Engineer: The target is a Tr-type G domain-containing protein from Meloidogyne, and the starting design is a 76-residue minibinder.

Target sequence: MRAINGDAALLIVDCETWHSSSQQFSYNQSSIAVAAMNNVKQLIVVCNKMDKTVPKFSEAIYEEVKRTFYNCLKNKKSFNITSVAFVPISGLEGDNILEPSDRMLWFKGWNIERKDGNANGKTLLEALKTIEL

Starting design: HRRERERQFERNIRVLLEIIKDISRELDDVPLEVVLRADAPPEVVNPFKNDGGELSEAEQAKLEAIVARHIARAAR

Here is the predicted structure of the unmutated complex.
């Protein structure tokens, strides 16, 4: 895995196939390690394709993505999981990108805690705007 | 300088959102890492490429075309 320097990283996860992909599990572990090694100031996990989960816009799949990351990170000492925003979206249909989605009313928002200041919001755009330059 | 970095970052965000839309339409089962910078276009990578890669050559070409298309459009 090549190290990449930047102000922030997004990990875009395909929620349509989350449970069926061993590749996705390995990718998550590698990406977390790479982000920690790159000293990225901010990580955003984008739970994409919520329009294609079964059932559509599944809270359970979103929570499973979060749980998987929490489990991966308990074994990594260099990254603070409470600084990571987990943002469910549909890239294709636009849900929760610029405006909150009425198809994911269960999603009450993301919340991050970090040394540079706490932040919260609902949309992906709001999360991107928390990135310190 | 800070205001200029913020404006460039906002432009890069718009490019990124268009890339995400096309990725969602054109690619299946593709985990991606995006690196955002204030001073460069978004960099989109598949982190498995050097670990035995999960993207086919056709999928990698689609990703590269999507990214290049939106970076070029934004540079006009």
């Amino acid at each position: 895995m090549r190290a990449i320097n930047g102000d922030a990283a997004l990990l875009i996860v395909d929620c349509e196939t989350w449970h069926s992909s061993s590749q996705q599990f390995s990718y998550n572990q590698s990406s977390i390690a790479v982000a920690a090694m790159n000293n990225v100031k901010q990580l955003i996990v984008v739970c994409n394709k919520m329009d294609k989960t079964v059932p559509k816009f599944s809270e359970a799949i979103y929570e499973e993505v979060k749980r998987t990351f929490y489990n991966c990170l308990k074994n990594k000492k260099s990254f603070n999981i409470t600084s990571v925003a987990f943002v469910p979206i549909s890239g294709l249909e636009g849900d929760n990108i610029l405006e909150p989605s009425d198809r994911m009313l269960w999603f009450k928002g993301w919340n991050i805690e970090r040394k540079d200041g706490n932040a919260n919001g609902k949309t992906l755009l709001e999360a991107l705007k928390t990135i310190e330059l | 300088h800070r205001r200029e970095r913020e404006r460039q970052f906002e432009r890069n965000i718009r490019v990124l959102l268009e890339i995400i839309k096309d990725i969602s339409r054109e690619l299946d089962d593709v985990p991606l890492e995006v690196v955002l910078r204030a001073d460069a276009p978004p960099e989109v990578v598949n982190p498995f490429k050097n670990d035995g890669g999960e993207l086919s050559e056709a999928e990698q070409a689609k990703l590269e075309a999507i990214v290049a298309r939106h970076i070029a459009r934004a540079a006009r």

How does the binder sit?

Analyst: Every structure and binding effect here is computed; none is measured. The binder's first helix lays F9, I13, L16, L17 and I20 against a hydrophobic surface that includes target L10, I12, I97, L128 and I131. Binder L32, V34 and L36 pair their backbone with the target strand from A8 to I12. Between helix and strand, binder S24, D28 and D29 make polar contacts with target N48, K49 and T17. This design is our first baseline, and substitutions always refer to the binder.

Engineer: Tell me whether V34K gains or loses affinity.

Analyst: It loses a great deal of predicted affinity. The valine pairs its backbone with target L10 and rests against target I12, whereas the lysine design has no reliable pose. Burying a charge among hydrophobic side chains is probably too costly.

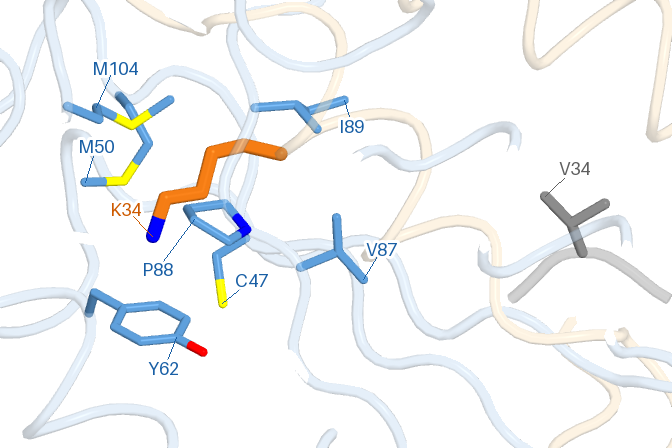
V34K overlaid on the earlier pose near target C47, V87 and I89, with the old side chain gray, the new one orange and target residues blue. Each close-up shows one of several predicted models, with close polar atoms joined by dashes; the description keeps to bonds found in a majority of the models.

Engineer: Would N50S strengthen the grip?

Analyst: No, predicted binding stays roughly where it was. Neither side chain touches the target consistently in this loop, and losing the contact between binder P31 and target Y27 seems to cost little.

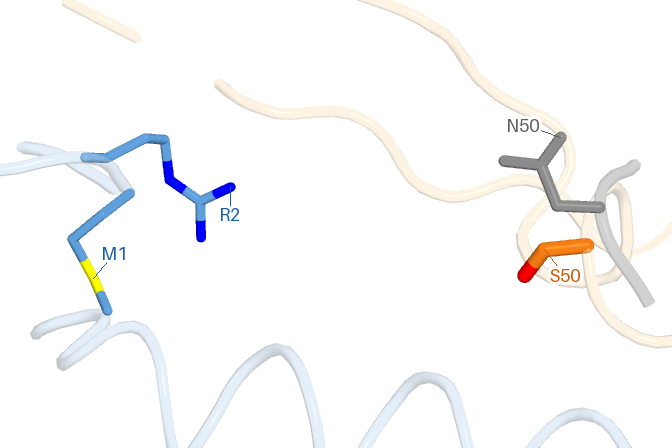
N50S with target M1 and R2.

Engineer: Does V34I bind less or more avidly than the baseline?

Analyst: About equally avidly, by prediction. Isoleucine keeps the backbone bond to target L10 and the packing on target I12. Unlike lysine, it preserves the position's hydrophobic character.

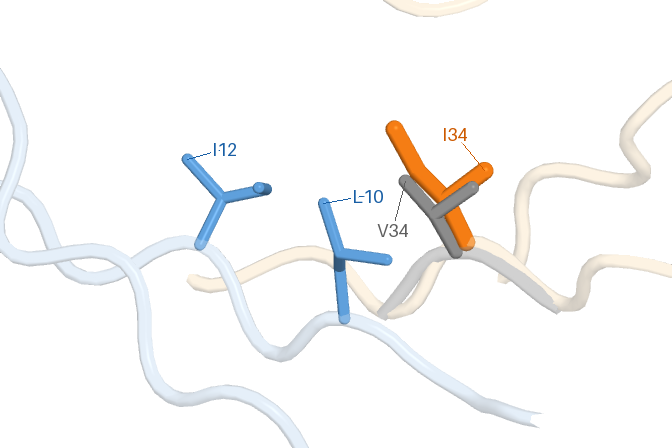
V34I with target L10 and I12.

Engineer: What would you expect from F9L with P47A?

Analyst: Expect much weaker binding. F9 lies against target I131 and L133, and loop residue P47 only grazes target S31; with both replaced, no dependable pose emerges. Lost aromatic bulk or a loosened loop could be responsible, and this design cannot separate them.

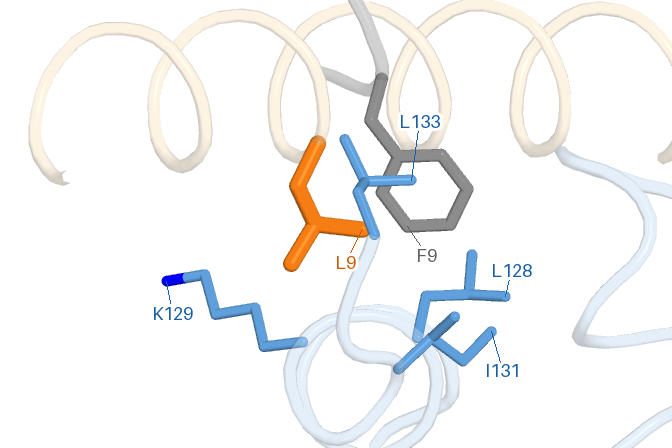
F9L with target L128, I131 and L133.

Engineer: Explain whether L16Y with E33Y gains or loses affinity.

Analyst: It loses predicted affinity. Y33 lies against target A9 and L11, where glutamate made little contact. But Y16 gives up the leucine's contact with target L10, and binder I20 leaves target I12. The larger ring may crowd the helix, though either substitution could contribute.

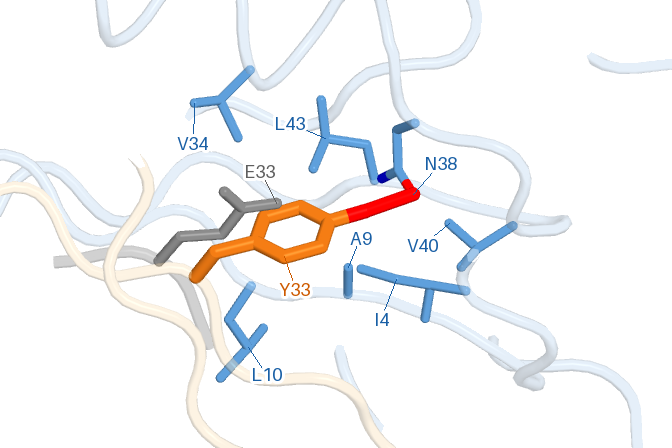
E33Y with target I4, A9 and N38.

Engineer: Does E10R with E33Y strengthen or weaken the complex?

Analyst: It does neither in the prediction. Arginine forfeits the salt bridge to target K129, while Y33 nestles against target I4, A9 and A35 and hydrogen-bonds to target N38. These effects may cancel. E33Y being tolerated here makes L16Y the likelier cause of the previous loss.

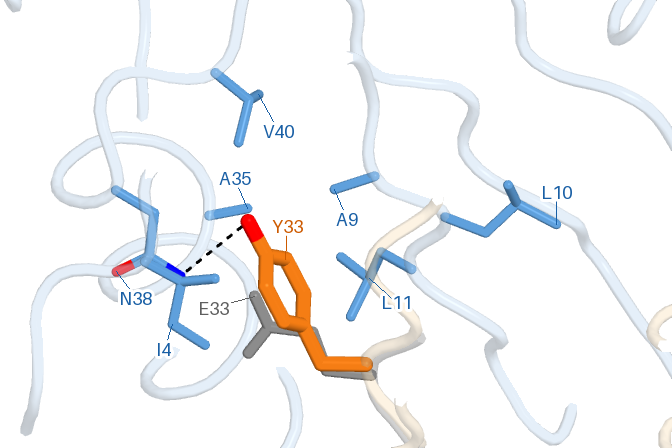
E33Y with target A9, A35 and N38.

Engineer: Tell me whether L32V gains or loses affinity.

Analyst: It gains predicted affinity and becomes the baseline. Valine keeps the backbone bond to target I12 and now packs against that residue too. Binder D29 adds hydrogen bonds to target S21 and Q23, although binder L36 loses its bond to target D7. A shorter side chain may let the strand settle more snugly.

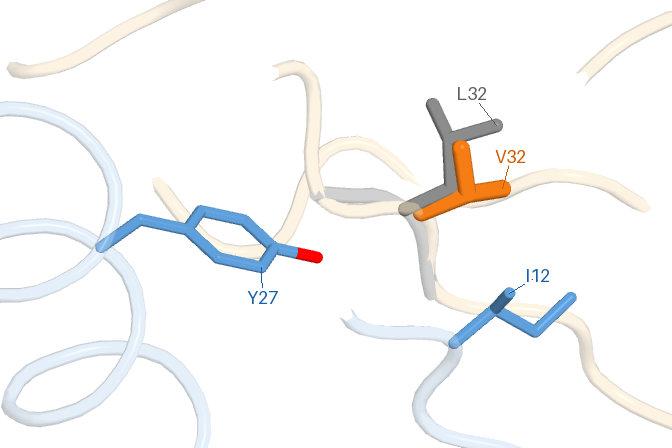
L32V with target I12 and Y27.

Engineer: Would E33L strengthen the grip?

Analyst: No, computed binding is about the same. In this baseline E33 rests on target L11. Leucine instead leans on target Y27 and S31, with a backbone bond to Y27, apparently an even trade.

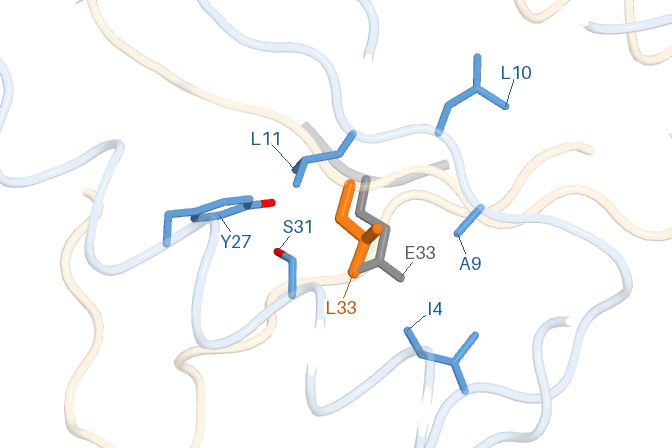
E33L with target L11, Y27 and S31.

Engineer: Does V32A bind less or more avidly?

Analyst: About equally avidly in the model, so valine stays. Alanine retains both the backbone bond and the packing with target I12, suggesting that this position needs little bulk.

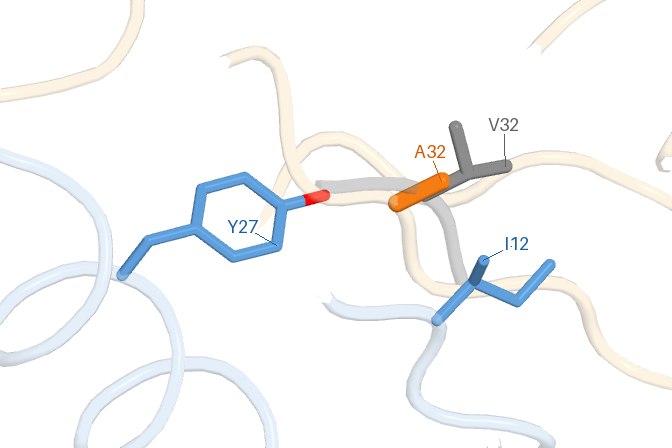
V32A with target I12 and Y27.

Engineer: What would you expect from L16Q with E33Q?

Analyst: Expect far weaker binding. Q16 still touches target L10 but loses target L128, and binder P31 leaves target Q24. Q33 adds contacts, including a hydrogen bond to the backbone of target S31. I suspect the polar amide at 16 suits its hydrophobic surroundings poorly, but it is not isolated here.

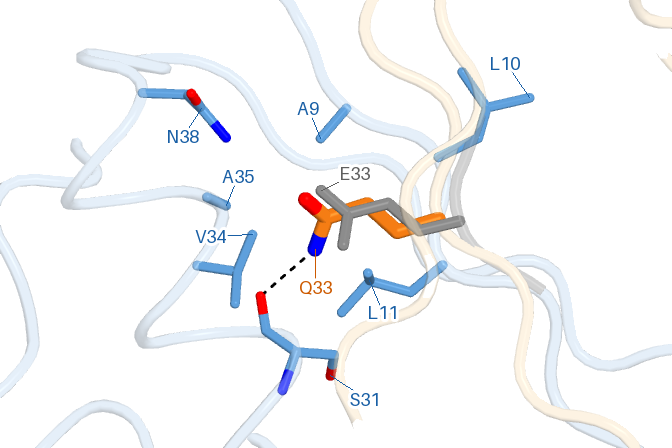
E33Q with target A9, L11, S31 and A35.

Engineer: Explain whether E6I gains or loses affinity.

Analyst: Neither; predicted affinity is essentially conserved. Both side chains only brush target L133, so the added hydrophobicity probably has little to bury against.

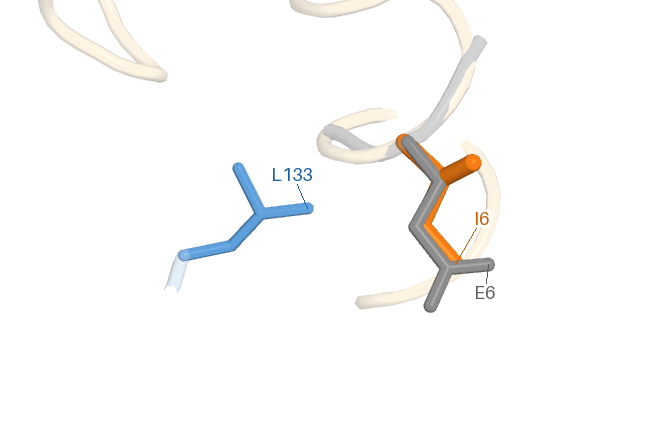
E6I with target L133.

Engineer: Does F48M strengthen or weaken the complex?

Analyst: Neither, as modelled. The phenylalanine rests on target Y27 and S30, while methionine finds no lasting partner. Binder L55 picks up target Q23, so the loop's packing seems dispensable or readily replaced.

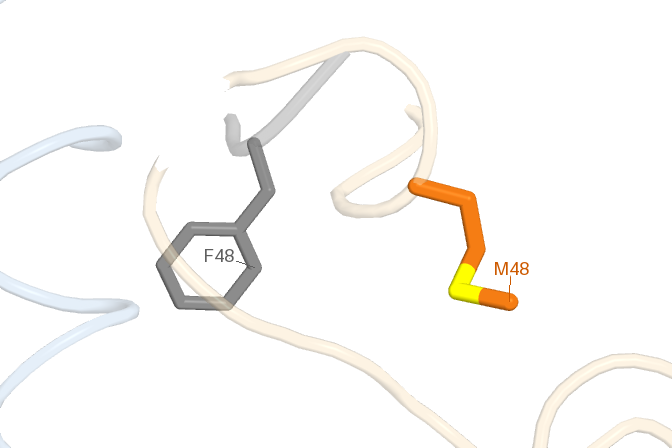
F48M with the old binder overlaid on the new pose and no target residue near enough to draw.

Engineer: Tell me whether V34L gains or loses affinity.

Analyst: Neither; computed affinity is about unchanged. The backbone bond to target L10 persists. Valine, isoleucine and leucine all serve here, which suggests hydrophobicity matters more than exact shape.

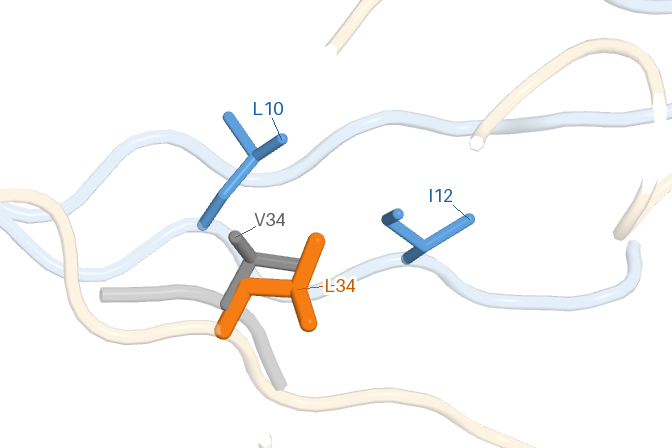
V34L with target L10 and I12.

Engineer: Would F9L with E33L strengthen the grip?

Analyst: No, predicted binding stays roughly level. L9 keeps the contacts with target I131 and L133, while L33 trades target L11 for target S31 and V34. Leucine can evidently serve at 9, which casts suspicion on P47A in the earlier pair, though the baseline differs.

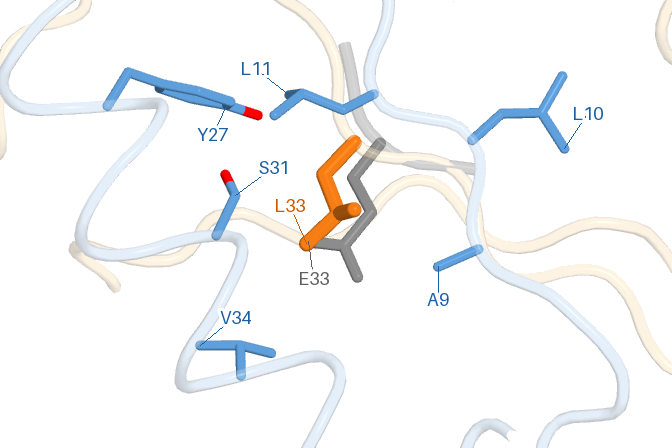
E33L with target Y27, S31 and V34.

Engineer: Does K21T bind less or more avidly?

Analyst: Far less avidly, the prediction says. Lysine only skims target G91 and L92, and threonine gains a hydrogen bond to the G91 backbone. However, binder D29 loses its bonds to target Q23 and Q24, and binder P31 also leaves Q24. Threonine's poorer fit to a helix may disturb the following loop, but the contacts do not fully explain so large a drop.

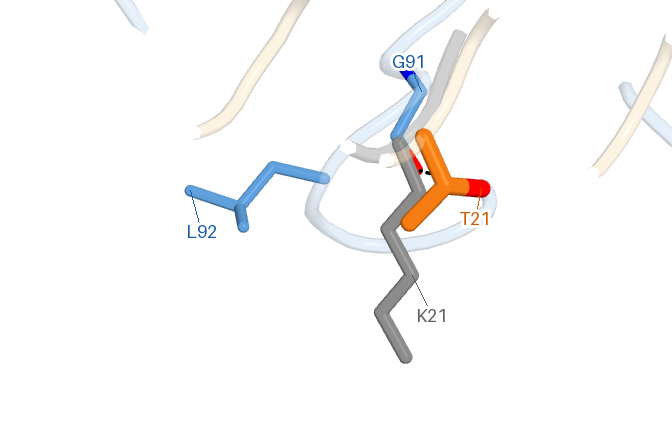
K21T with target G91 and L92.

Engineer: What would you expect from P31V with E33L?

Analyst: Expect stronger binding; this becomes the baseline. The pose shifts, and position 31 leaves target Q24 and Y27 to join L33 against target L11. Binder N50 gains a hydrogen bond to target T17, while binder D29 loses its bonds to target S21 and Q23. A like-charge approach between binder D28 and target D14 also disappears. Since E33L alone changes little, P31V seems to be needed, perhaps working with it to cover L11.

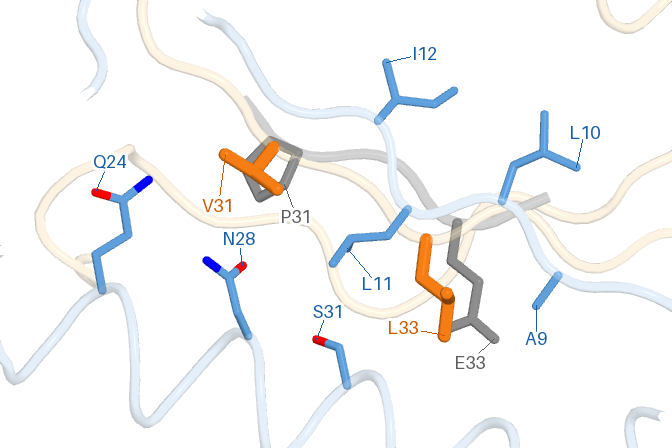
P31V and E33L with target L11, Q24, N28 and S31.

Engineer: Explain whether I23L gains or loses affinity.

Analyst: Neither; modelled affinity holds about steady. Isoleucine grazes target K49, and leucine grazes that and target I12. Such marginal contact probably leaves little to choose between the isomers.

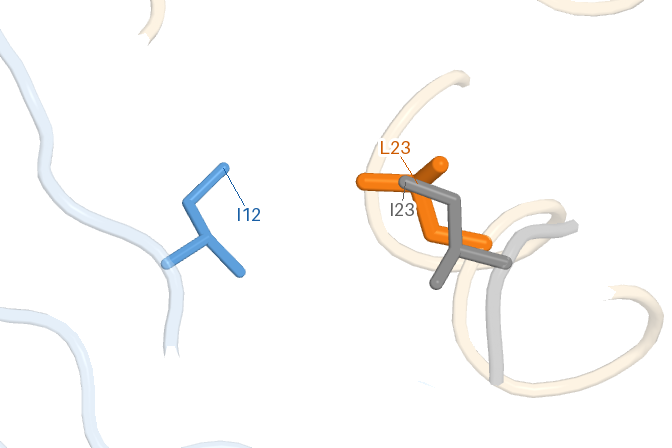
I23L with target I12.

Engineer: Does S24L with V32G strengthen or weaken the complex?

Analyst: It weakens it greatly in the prediction, leaving no trustworthy pose. In the baseline, S24 hydrogen-bonds to target N48 while tucked against target G91 and L92, and V32 pairs with target I12. Leucine removes the hydroxyl and adds bulk, while glycine may loosen the strand. Either could be the cause.

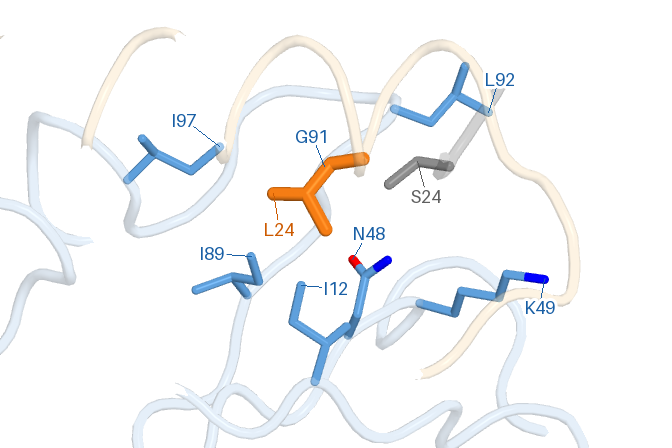
S24L with target N48, G91 and L92.

Engineer: Which design is best overall?

Analyst: The one carrying P31V, L32V and E33L. It is predicted to bind far better than the start, with a confidently modelled interface.

Final design: HRRERERQFERNIRVLLEIIKDISRELDDVVVLVVLRADAPPEVVNPFKNDGGELSEAEQAKLEAIVARHIARAAR

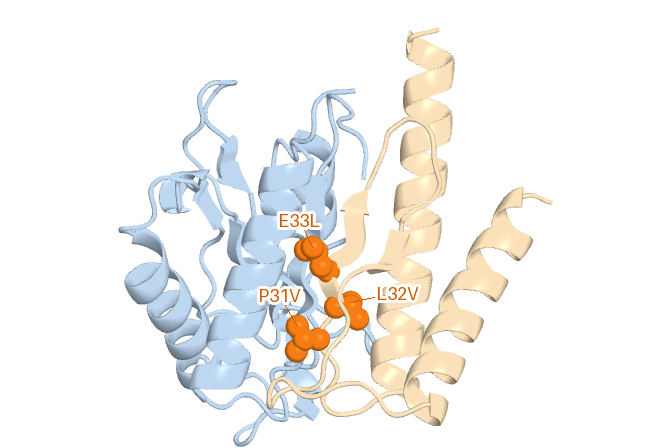
The whole final complex, with the target pale blue, the binder pale orange and side chains that differ from the start as orange spheres.

Engineer: What does this target want from a binder?

Analyst: The predictions favor a strand whose positions 32, 34 and 36 pair with the backbone of target I12, L10 and A8. They favor valine or alanine at 32, an aliphatic residue at 34, and valine at 31 with leucine at 33 over target L11. On the helix, they favor hydrophobic residues at 9, 13, 16, 17 and 20, facing target L10, I12, I97, L128, I131 and L133. Binder S24, D28 and D29 supply the polar links to target N48, K49 and T17.

They disfavor lysine at 34 and threonine at 21. With less certainty, because these come in pairs, they also disfavor tyrosine or glutamine at 16, alanine at 47, and leucine at 24 with glycine at 32. The substitutions at 6, 23, 48 and 50 make little predicted difference.